Mutation trials on an antibody Fv against an FeS cluster biogenesis domain-containing protein

The target was an FeS cluster biogenesis domain-containing protein, possibly a single domain of it.

Target sequence: MVKMTIEADALNLLEKRGYSKFPLLLIVDGGGGDYSIEGGSCSLGADYSIIALDTRQTDSRYPIEIQTNTDLKIYTSDYDLAFLGDNLVLYIKDTTLHLRNDGGLLTGNVKLAKASDIAEAAKRGQLYDKNC

The site centred on the target's helical stretch D78, Y79, L81, A82, F83 and L84. Around it lay the glycine run G30 to G32, strand residues V28 and Y48, and loops carrying L44 to A46 and R61 to P63.

Starting Fv: VH: DVQLQESGPSLVKPSQTLSLTCSVTGDDMTKYSWSWIRKFPGNRLEYMGYVDPGGDTVYNPSLKSRISITRDTSKNQYYLDLNSVTTEDTATYYCANRAPIYWGQGTLVTVSA VL: DIVLTQSPATLSVTPGNSVSLSCRASQSIKKPLHWYQQKSHESPRLLIKAATMRVSGIPSRFSGSGSGTDFTLSINSVETEDFGMYFCQQLYKKSSTFGGGTKLEIK

Computed backbone of the complex, before any changes:
Amino acid sequence: MVKMTIEADALNLLEKRGYSKFPLLLIVDGGGGDYSIEGGSCSLGADYSIIALDTRQTDSRYPIEIQTNTDLKIYTSDYDLAFLGDNLVLYIKDTTLHLRNDGGLLTGNVKLAKASDIAEAAKRGQLYDKNC
Amino acid sequence: DVQLQESGPSLVKPSQTLSLTCSVTGDDMTKYSWSWIRKFPGNRLEYMGYVDPGGDTVYNPSLKSRISITRDTSKNQYYLDLNSVTTEDTATYYCANRAPIYWGQGTLVTVSA
Amino acid sequence: DIVLTQSPATLSVTPGNSVSLSCRASQSIKKPLHWYQQKSHESPRLLIKAATMRVSGIPSRFSGSGSGTDFTLSINSVETEDFGMYFCQQLYKKSSTFGGGTKLEIK
Repeated sequence: MVKMTIEADALNLLEKRGYSKFPLLLIVDGGGGDYSIEGGSCSLGADYSIIALDTRQTDSRYPIEIQTNTDLKIYTSDYDLAFLGDNLVLYIKDTTLHLRNDGGLLTGNVKLAKASDIAEAAKRGQLYDKNC
Repeated sequence: DVQLQESGPSLVKPSQTLSLTCSVTGDDMTKYSWSWIRKFPGNRLEYMGYVDPGGDTVYNPSLKSRISITRDTSKNQYYLDLNSVTTEDTATYYCANRAPIYWGQGTLVTVSA
Repeated sequence: DIVLTQSPATLSVTPGNSVSLSCRASQSIKKPLHWYQQKSHESPRLLIKAATMRVSGIPSRFSGSGSGTDFTLSINSVETEDFGMYFCQQLYKKSSTFGGGTKLEIK
């Protein structure tokens, strides 16, 4: 069972930016799936993203629910789990969204995106451009 | 507690199709991406490809014209079909998840006349 | 195509001494790199996932470091059960390849 604690200020940020209406995905961008938001060549560390889906319907490619202390519905895949570890915490520090696990900090800049915005960028070919 | 077990023939003739089954127990297979990996004589490992939880496949480009990975979620099984085999396909074949944490015990398949 | 080059191919060590095994990627793969141990007649055993994350049940003498192109598996004070083959694997995006392996053997 994968667990994540979402601290109150992180939850408030997600709600304010419109990330509370539809299911969310927690992904590692190095996985190359349809929700990848960058070319991946500009950073030496793994990038973590929270993706808001377009509807209340889940994506069967991400079937693993992350249990949280909130009403948010967050899903991931077995591939992404390999890079998440145990007892995740999503929190705000220095005005940015952070993710950590029992082993320490995973990222100080969790990326946020909506699936519709990613799909629009893909139609314009921007997912494969090396724009940093 | 996920467990994987390969099954299939240990001997296949050149030009035939190598077909293997992986039986998954201990969890719902639709939670995982499932892969095939092979180990050649001389200890070289090759990642052959995977099928994701949605049923989409990704194959090693060197095998793309010959490989098919399929699954039957009602049987909790997934399959390898490798067409037009040669003696160069002699290897120990493993089923595994994509990441991979879970491995089968491996099955040696020899391709010879 | 991402090539992983492992060095050395063979490493002879007296139990109690420490070793480092190298895995170099032909291009940046960030952190999707795993380390495996494989003993004769066994399936590979995952030691380190995501370059640095030790798997539950793996002794603390195993550690991983690196990102991008240069990755290291360190074994502090090698024990007799540690001898065998070690492989790295990258899983960057939809690609996956293995290194050629390092054989760790008793000196």

Residues were numbered sequentially along each chain, not by an antibody scheme. At the start, VH faced target D78, Y79, R61 and P63, while VL surrounded target F83 and reached the glycine run and the L44 loop. All structures and binding changes here were predictions from a computational model, not observations. Each trial was made on the current lead, the best design up to that point.

Trial 1. In this model, VL Y92G appeared to leave the Fv worse at binding. The CDR-L3 tyrosine had rested on target G30, whereas glycine only grazed target Y79. Packing of VL K30 on target L44 and VL K93 on target G30 also went. Glycine may have loosened a loop that hydrogen-bonded through its backbone on either side of this position. The mutation was dropped.

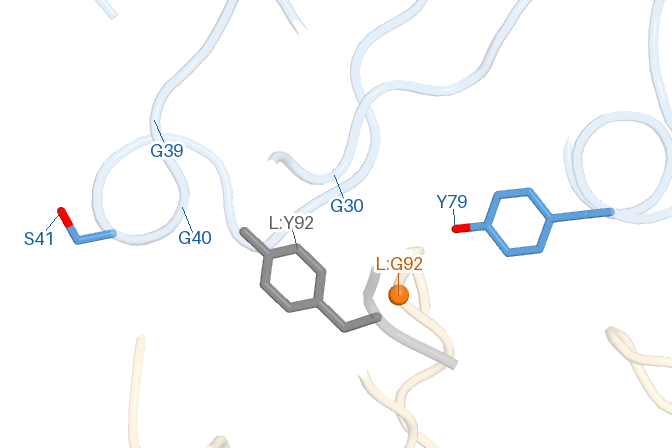
VL Y92G near target G30 and Y79, with the old side chain gray, the new one orange and target residues blue. The close-ups each come from a single predicted structure, whose polar contacts are dashed; the text follows the consensus of the predictions, so the two can differ.

Trial 2. Carrying VL L91I, the complex was predicted to be less stable than the current lead. This CDR-L3 position kept its backbone hydrogen bond to target Y79 and added packing there, but VL M53 came off target F83 and VL K93 off target G30. Isoleucine branches closer to the backbone than leucine, which may have disturbed the neighbouring fit. Leucine stayed.

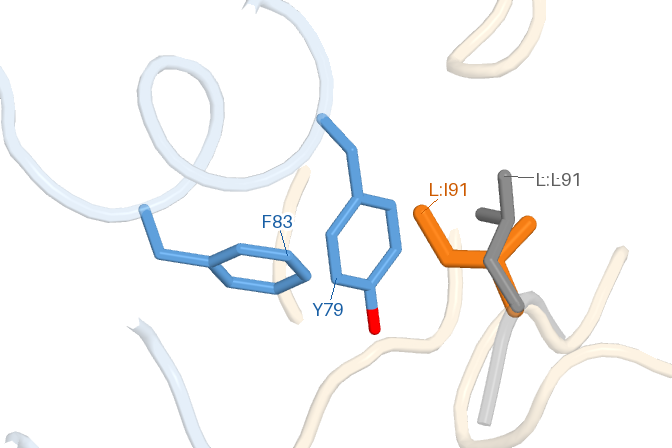
VL L91I beside target Y79 and F83.

Trial 3. Applied together, VH P53G and VL L91N strongly disfavored predicted binding. The CDR-H2 proline had lain against target R61 and P63, and the leucine's backbone had bonded to target Y79. The variant could not be placed reliably on the target, so its contacts were unknown. Both mutations removed nonpolar surface, but their effects could not be separated, and neither was kept.

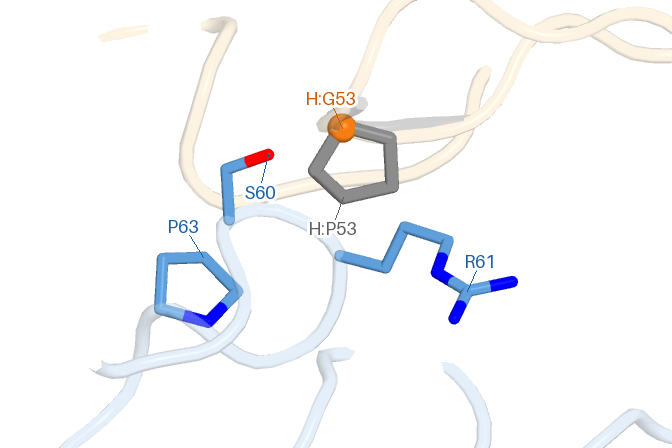
VH P53G with target S60, R61 and P63.

Trial 4. With VL A50N, modelled binding suffered. Like alanine, the CDR-L2 asparagine sat against target F83, but the pose shifted. VL K30 lost its packing on target L44 and G45, and VL K93 on target G30. A larger, polar amide probably fitted poorly against the phenyl ring. Alanine was retained.

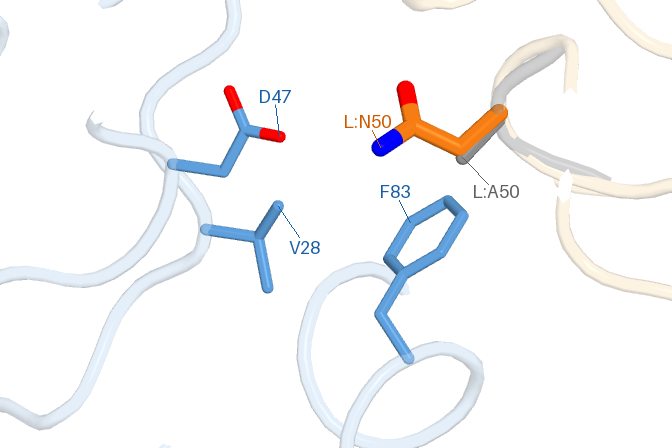
VL A50N near target V28, D47 and F83, with the old binder laid onto the new pose.

Trial 5. The VL K31I variant was set against the current lead, and its predicted binding was about the same. The CDR-L1 lysine had only brushed target L44 to A46 and F83; isoleucine packed on target G30 and F83. VL K30 gained contact with target G30 and a backbone hydrogen bond to target A46 but left target L44, and VL K93 lost its packing on target G30. Gains and losses seemed to cancel, and the lead was unchanged.

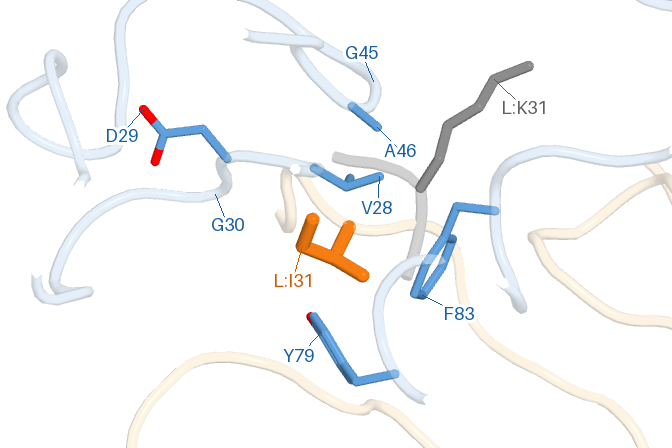
VL K31I among target V28, G30, G45, A46, Y79 and F83.

Trial 6. If VH N97K were made, the model suggested, binding would be severely compromised. The asparagine, at the base of CDR-H3, had only skimmed target D78. Lysine might have paired with that acid, yet no dependable pose emerged. Possibly the long, charged side chain had no room at the foot of the loop. It was discarded.

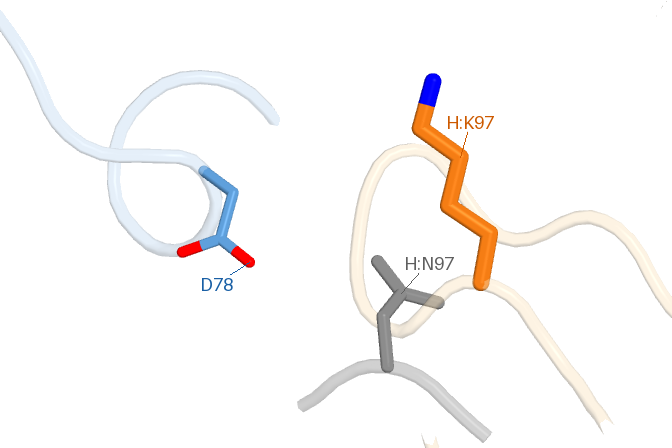
VH N97K near target D78.

Trial 7. In this model, VH S33L with VL P32K appeared to leave the Fv far worse at binding. The serine had made a backbone hydrogen bond to target D78, and the proline had packed on target F83. The variant's placement was too uncertain to read contacts from. Bulk beside the aspartate or charge beside the phenyl ring could each have been responsible. Both mutations were dropped.

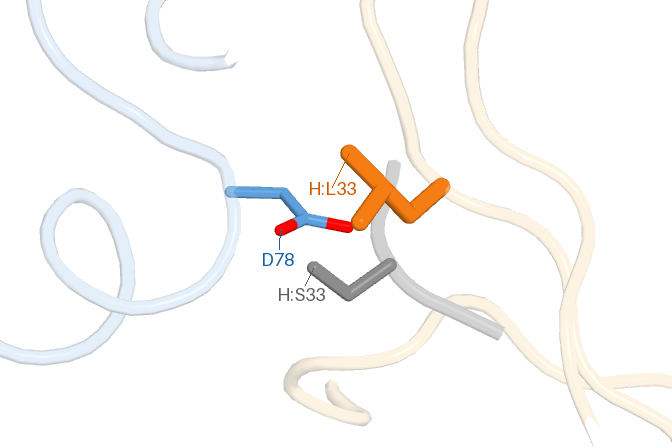
VH S33L near target D78.

Trial 8. Carrying VL P32F, the complex was predicted to be more stable than the current lead. Proline at this CDR-L1 position had packed on target F83; phenylalanine kept that contact and extended to target V28. The larger ring probably covered this hydrophobic patch more fully, outweighing the lost packing of VL K93 on target G30. This variant became the current lead.

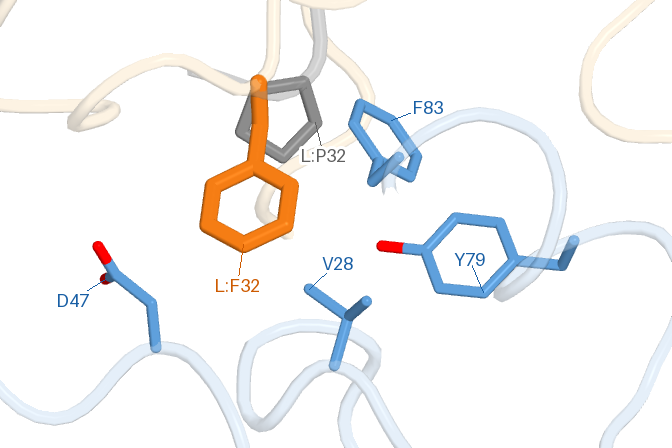
VL P32F with target V28, D47, Y79 and F83.

Trial 9. Applied to the current lead, VH N97D with VL L91W disfavored computed binding. The aspartate made no persistent target contact, where asparagine had brushed target D78. Tryptophan preserved the backbone bond to target Y79 but packed on that residue instead of target F83, which leucine had touched in this lead. VH S33 gained a hydrogen bond to target D78. Like charges near that acid or an oversized indole might have caused the decline, but neither mutation was tested alone. Neither was kept.

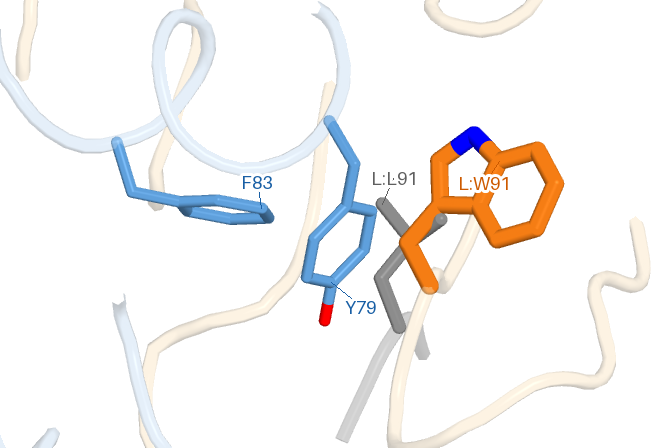
VL L91W beside target Y79 and F83.

Trial 10. With VL K30I, predicted binding improved. The CDR-L1 lysine had formed salt bridges with target E38 and D47 and packed on target L44 and G45. Isoleucine gave up the salt bridges and settled on target G45 and A46. VL K31 now packed on and hydrogen-bonded to target Y48, while VL Y92 left target G30. Exposed salt bridges often contribute little because water competes for the charges, so a compact nonpolar group may have suited this loop better. The mutation joined VL P32F in the current lead.

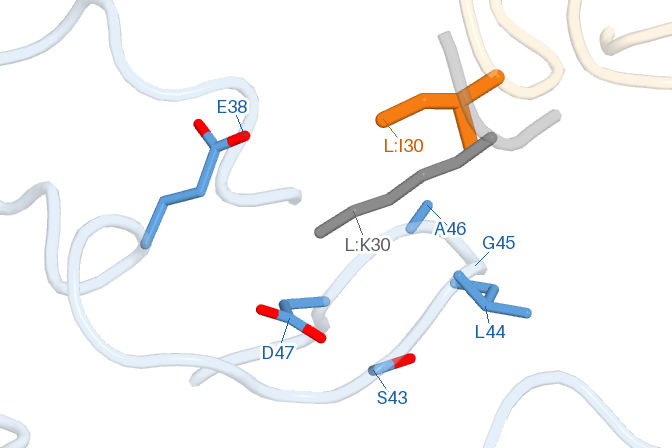
VL K30I with target E38, L44, G45, A46 and D47.

Trial 11. The VL K49V variant was set against the current lead, and its modelled binding was far inferior. This framework lysine had lain on target A82, which the shorter valine scarcely reached. New packing of VL M53 on target F83 and VL L91 on target Y79 did not compensate. Lysine's long aliphatic stem probably supplied useful reach, although one weakened contact hardly explained so large a drop. Lysine stayed.

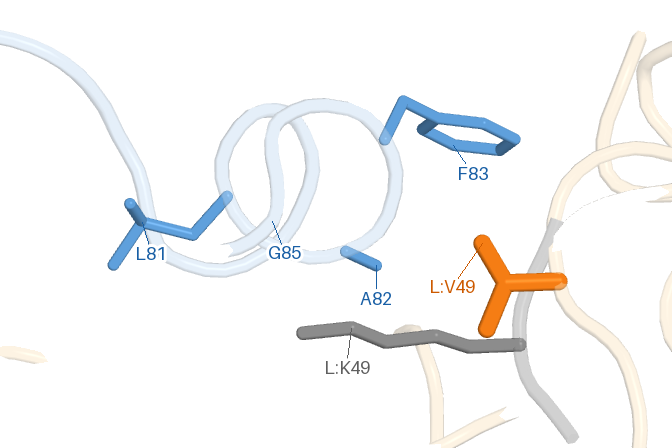
VL K49V near target L81, A82, F83 and G85.

Trial 12. If VH Y32R were made, binding would probably be compromised, according to the model. Both side chains at this CDR-H1 position packed on target D78, and arginine formed no salt bridge with it. VL Y92 regained target G30. The contacts did not explain the decline, though a rigid ring may have supported the loop better than a flexible charge. Tyrosine was retained.

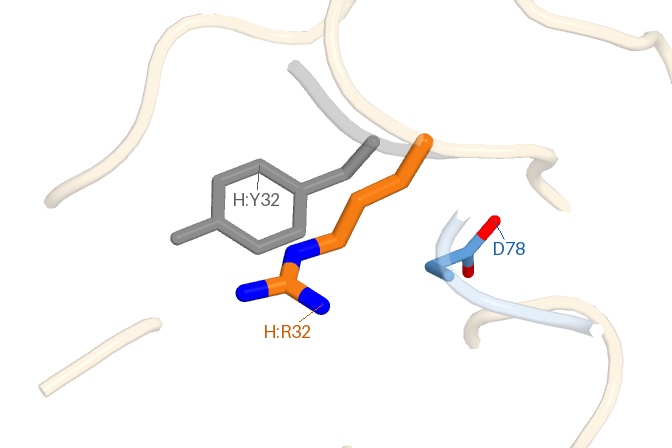
VH Y32R beside target D78.

Trial 13. In this model, VL K31I, tried again on the newer lead, appeared to leave the Fv no better or worse at binding. Isoleucine kept lysine's packing on target A46 but lost both the packing and the hydrogen bond at target Y48. VL Y92 picked up target G30, and VL K94 target G32. The Y48 contacts therefore looked replaceable, and were probably not the main benefit in trial 10. The lead was unchanged.

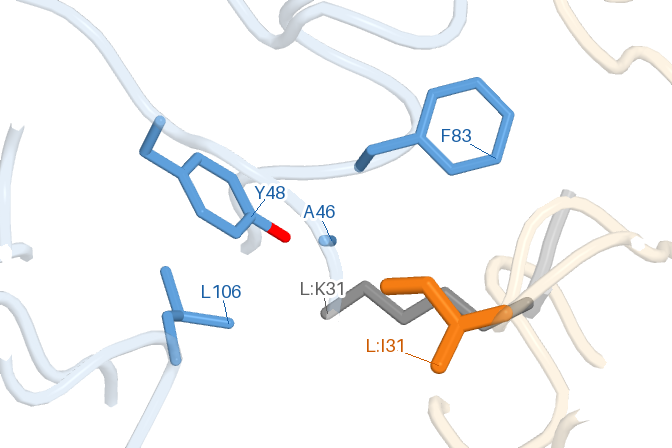
VL K31I with target A46, Y48, F83 and L106.

Trial 14. Carrying VH S33R, the complex was predicted to be far less stable than the current lead. The CDR-H1 arginine kept serine's backbone bond to target D78, added packing and a salt bridge there, and hydrogen-bonded to the backbone of target R61. VL K31 lost target Y48, but a similar loss had been tolerated in trial 13. Crowding, or the cost of stripping water from a large charged group, may have outweighed the new contacts. Serine stayed.

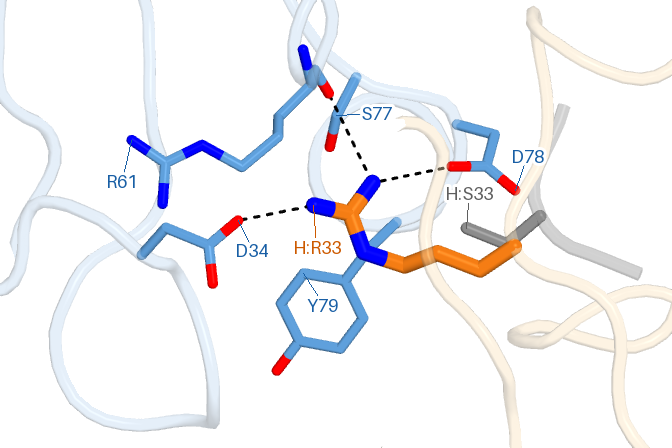
VH S33R with target D34, R61, S77, D78 and Y79.

Trial 15. Applied to the current lead, VL A50P strongly disfavored predicted binding. Proline still met target F83, but VL I30 lost target A46 and VL K31 lost target Y48. Packing appeared between VH D52 and target R61, VL L91 and target Y79, and VL Y92 and target G30. Proline may have strained the CDR-L2 turn; together with trial 4, this suggested little room for more than a methyl group. The mutation was dropped.

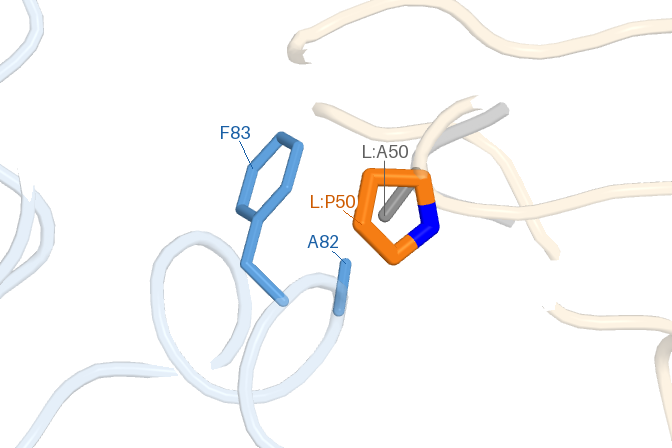
VL A50P beside target A82 and F83.

Trial 16. With VH D28S, computed binding was essentially unaffected. Neither aspartate nor serine at this CDR-H1 position held a lasting contact with the target, which probably explained the indifference. A new hydrogen bond from VH R98 to the backbone of target G31 brought no evident benefit. The mutation was not carried forward.

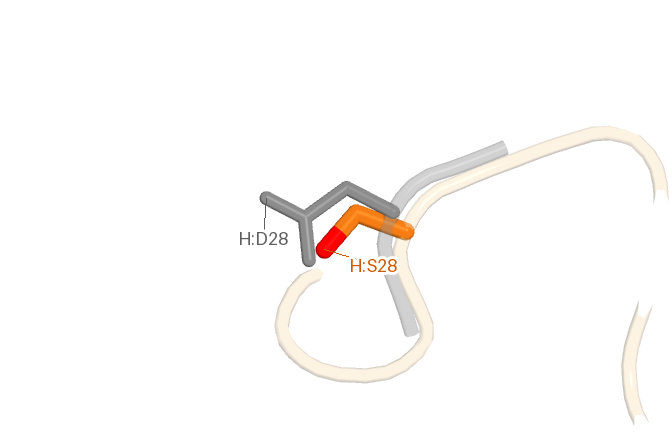
VH D28S, with no target residue close enough to be drawn.

Trial 17. The variant combining VH P100G and VL K31I was set against the current lead, and its predicted binding was superior. Neither proline nor glycine at the CDR-H3 position made steady target contact. Isoleucine again kept target A46 and gave up target Y48. Since VL K31I alone had been neutral on this lead, the gain pointed to VH P100G or to the pairing. The contacts offered no explanation, though glycine may have let CDR-H3 relax. Both mutations were kept.

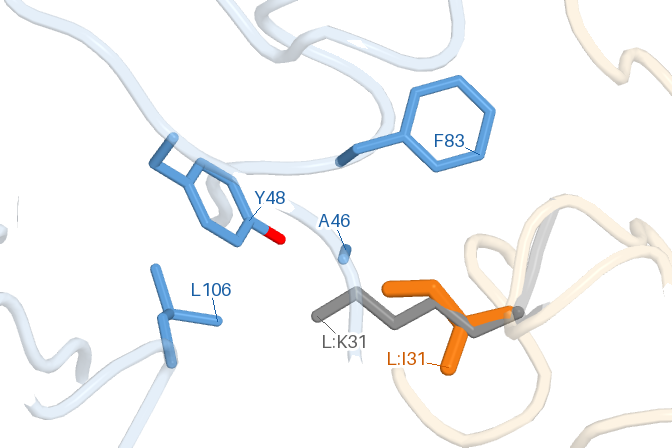
VL K31I with target A46, Y48, F83 and L106.

The best design overall carried VH P100G and VL K30I, K31I and P32F. It was predicted to bind far better than the starting Fv, with a confidently modelled interface.

Final Fv: VH: DVQLQESGPSLVKPSQTLSLTCSVTGDDMTKYSWSWIRKFPGNRLEYMGYVDPGGDTVYNPSLKSRISITRDTSKNQYYLDLNSVTTEDTATYYCANRAGIYWGQGTLVTVSA VL: DIVLTQSPATLSVTPGNSVSLSCRASQSIIIFLHWYQQKSHESPRLLIKAATMRVSGIPSRFSGSGSGTDFTLSINSVETEDFGMYFCQQLYKKSSTFGGGTKLEIK

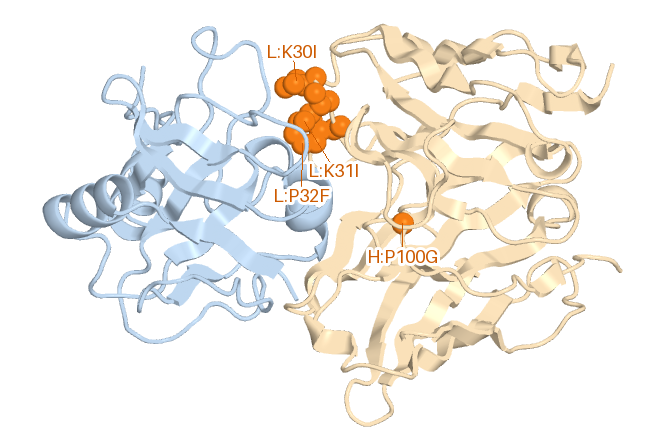
The whole final complex, with the target pale blue, the binder pale orange and the side chains that differ from the start as orange spheres.

Overall, the predictions favored a nonpolar CDR-L1 against this target. An aromatic ring at VL 32 covered target V28, G30, A46 and F83 in the final design, and isoleucine at VL 30 did better on target G45 and A46 than a salt-bridging lysine. VL 31 accepted lysine or isoleucine. Around target A82 and F83, the model preferred a long side chain at VL 49 and a small one at VL 50, with VL H34 also on F83 and VL M53 on target L84. In CDR-L3 it favored leucine at VL 91 and tyrosine over glycine at VL 92, alongside backbone bonds from VL 91 to target Y79 and VL 93 to target G30.

On VH, the predictions favored keeping aromatic Y32, small S33 and neutral N97 near target D78. VH P53 remained on target R61 and P63 and VH R98 on target Y79, although their individual worth was never isolated. Glycine at VH 100 was favored in the company of VL I31. The changes to avoid were new positive charges around target D78, which lowered predicted binding even when a salt bridge formed, shortening VL K49, and putting asparagine or proline at VL 50.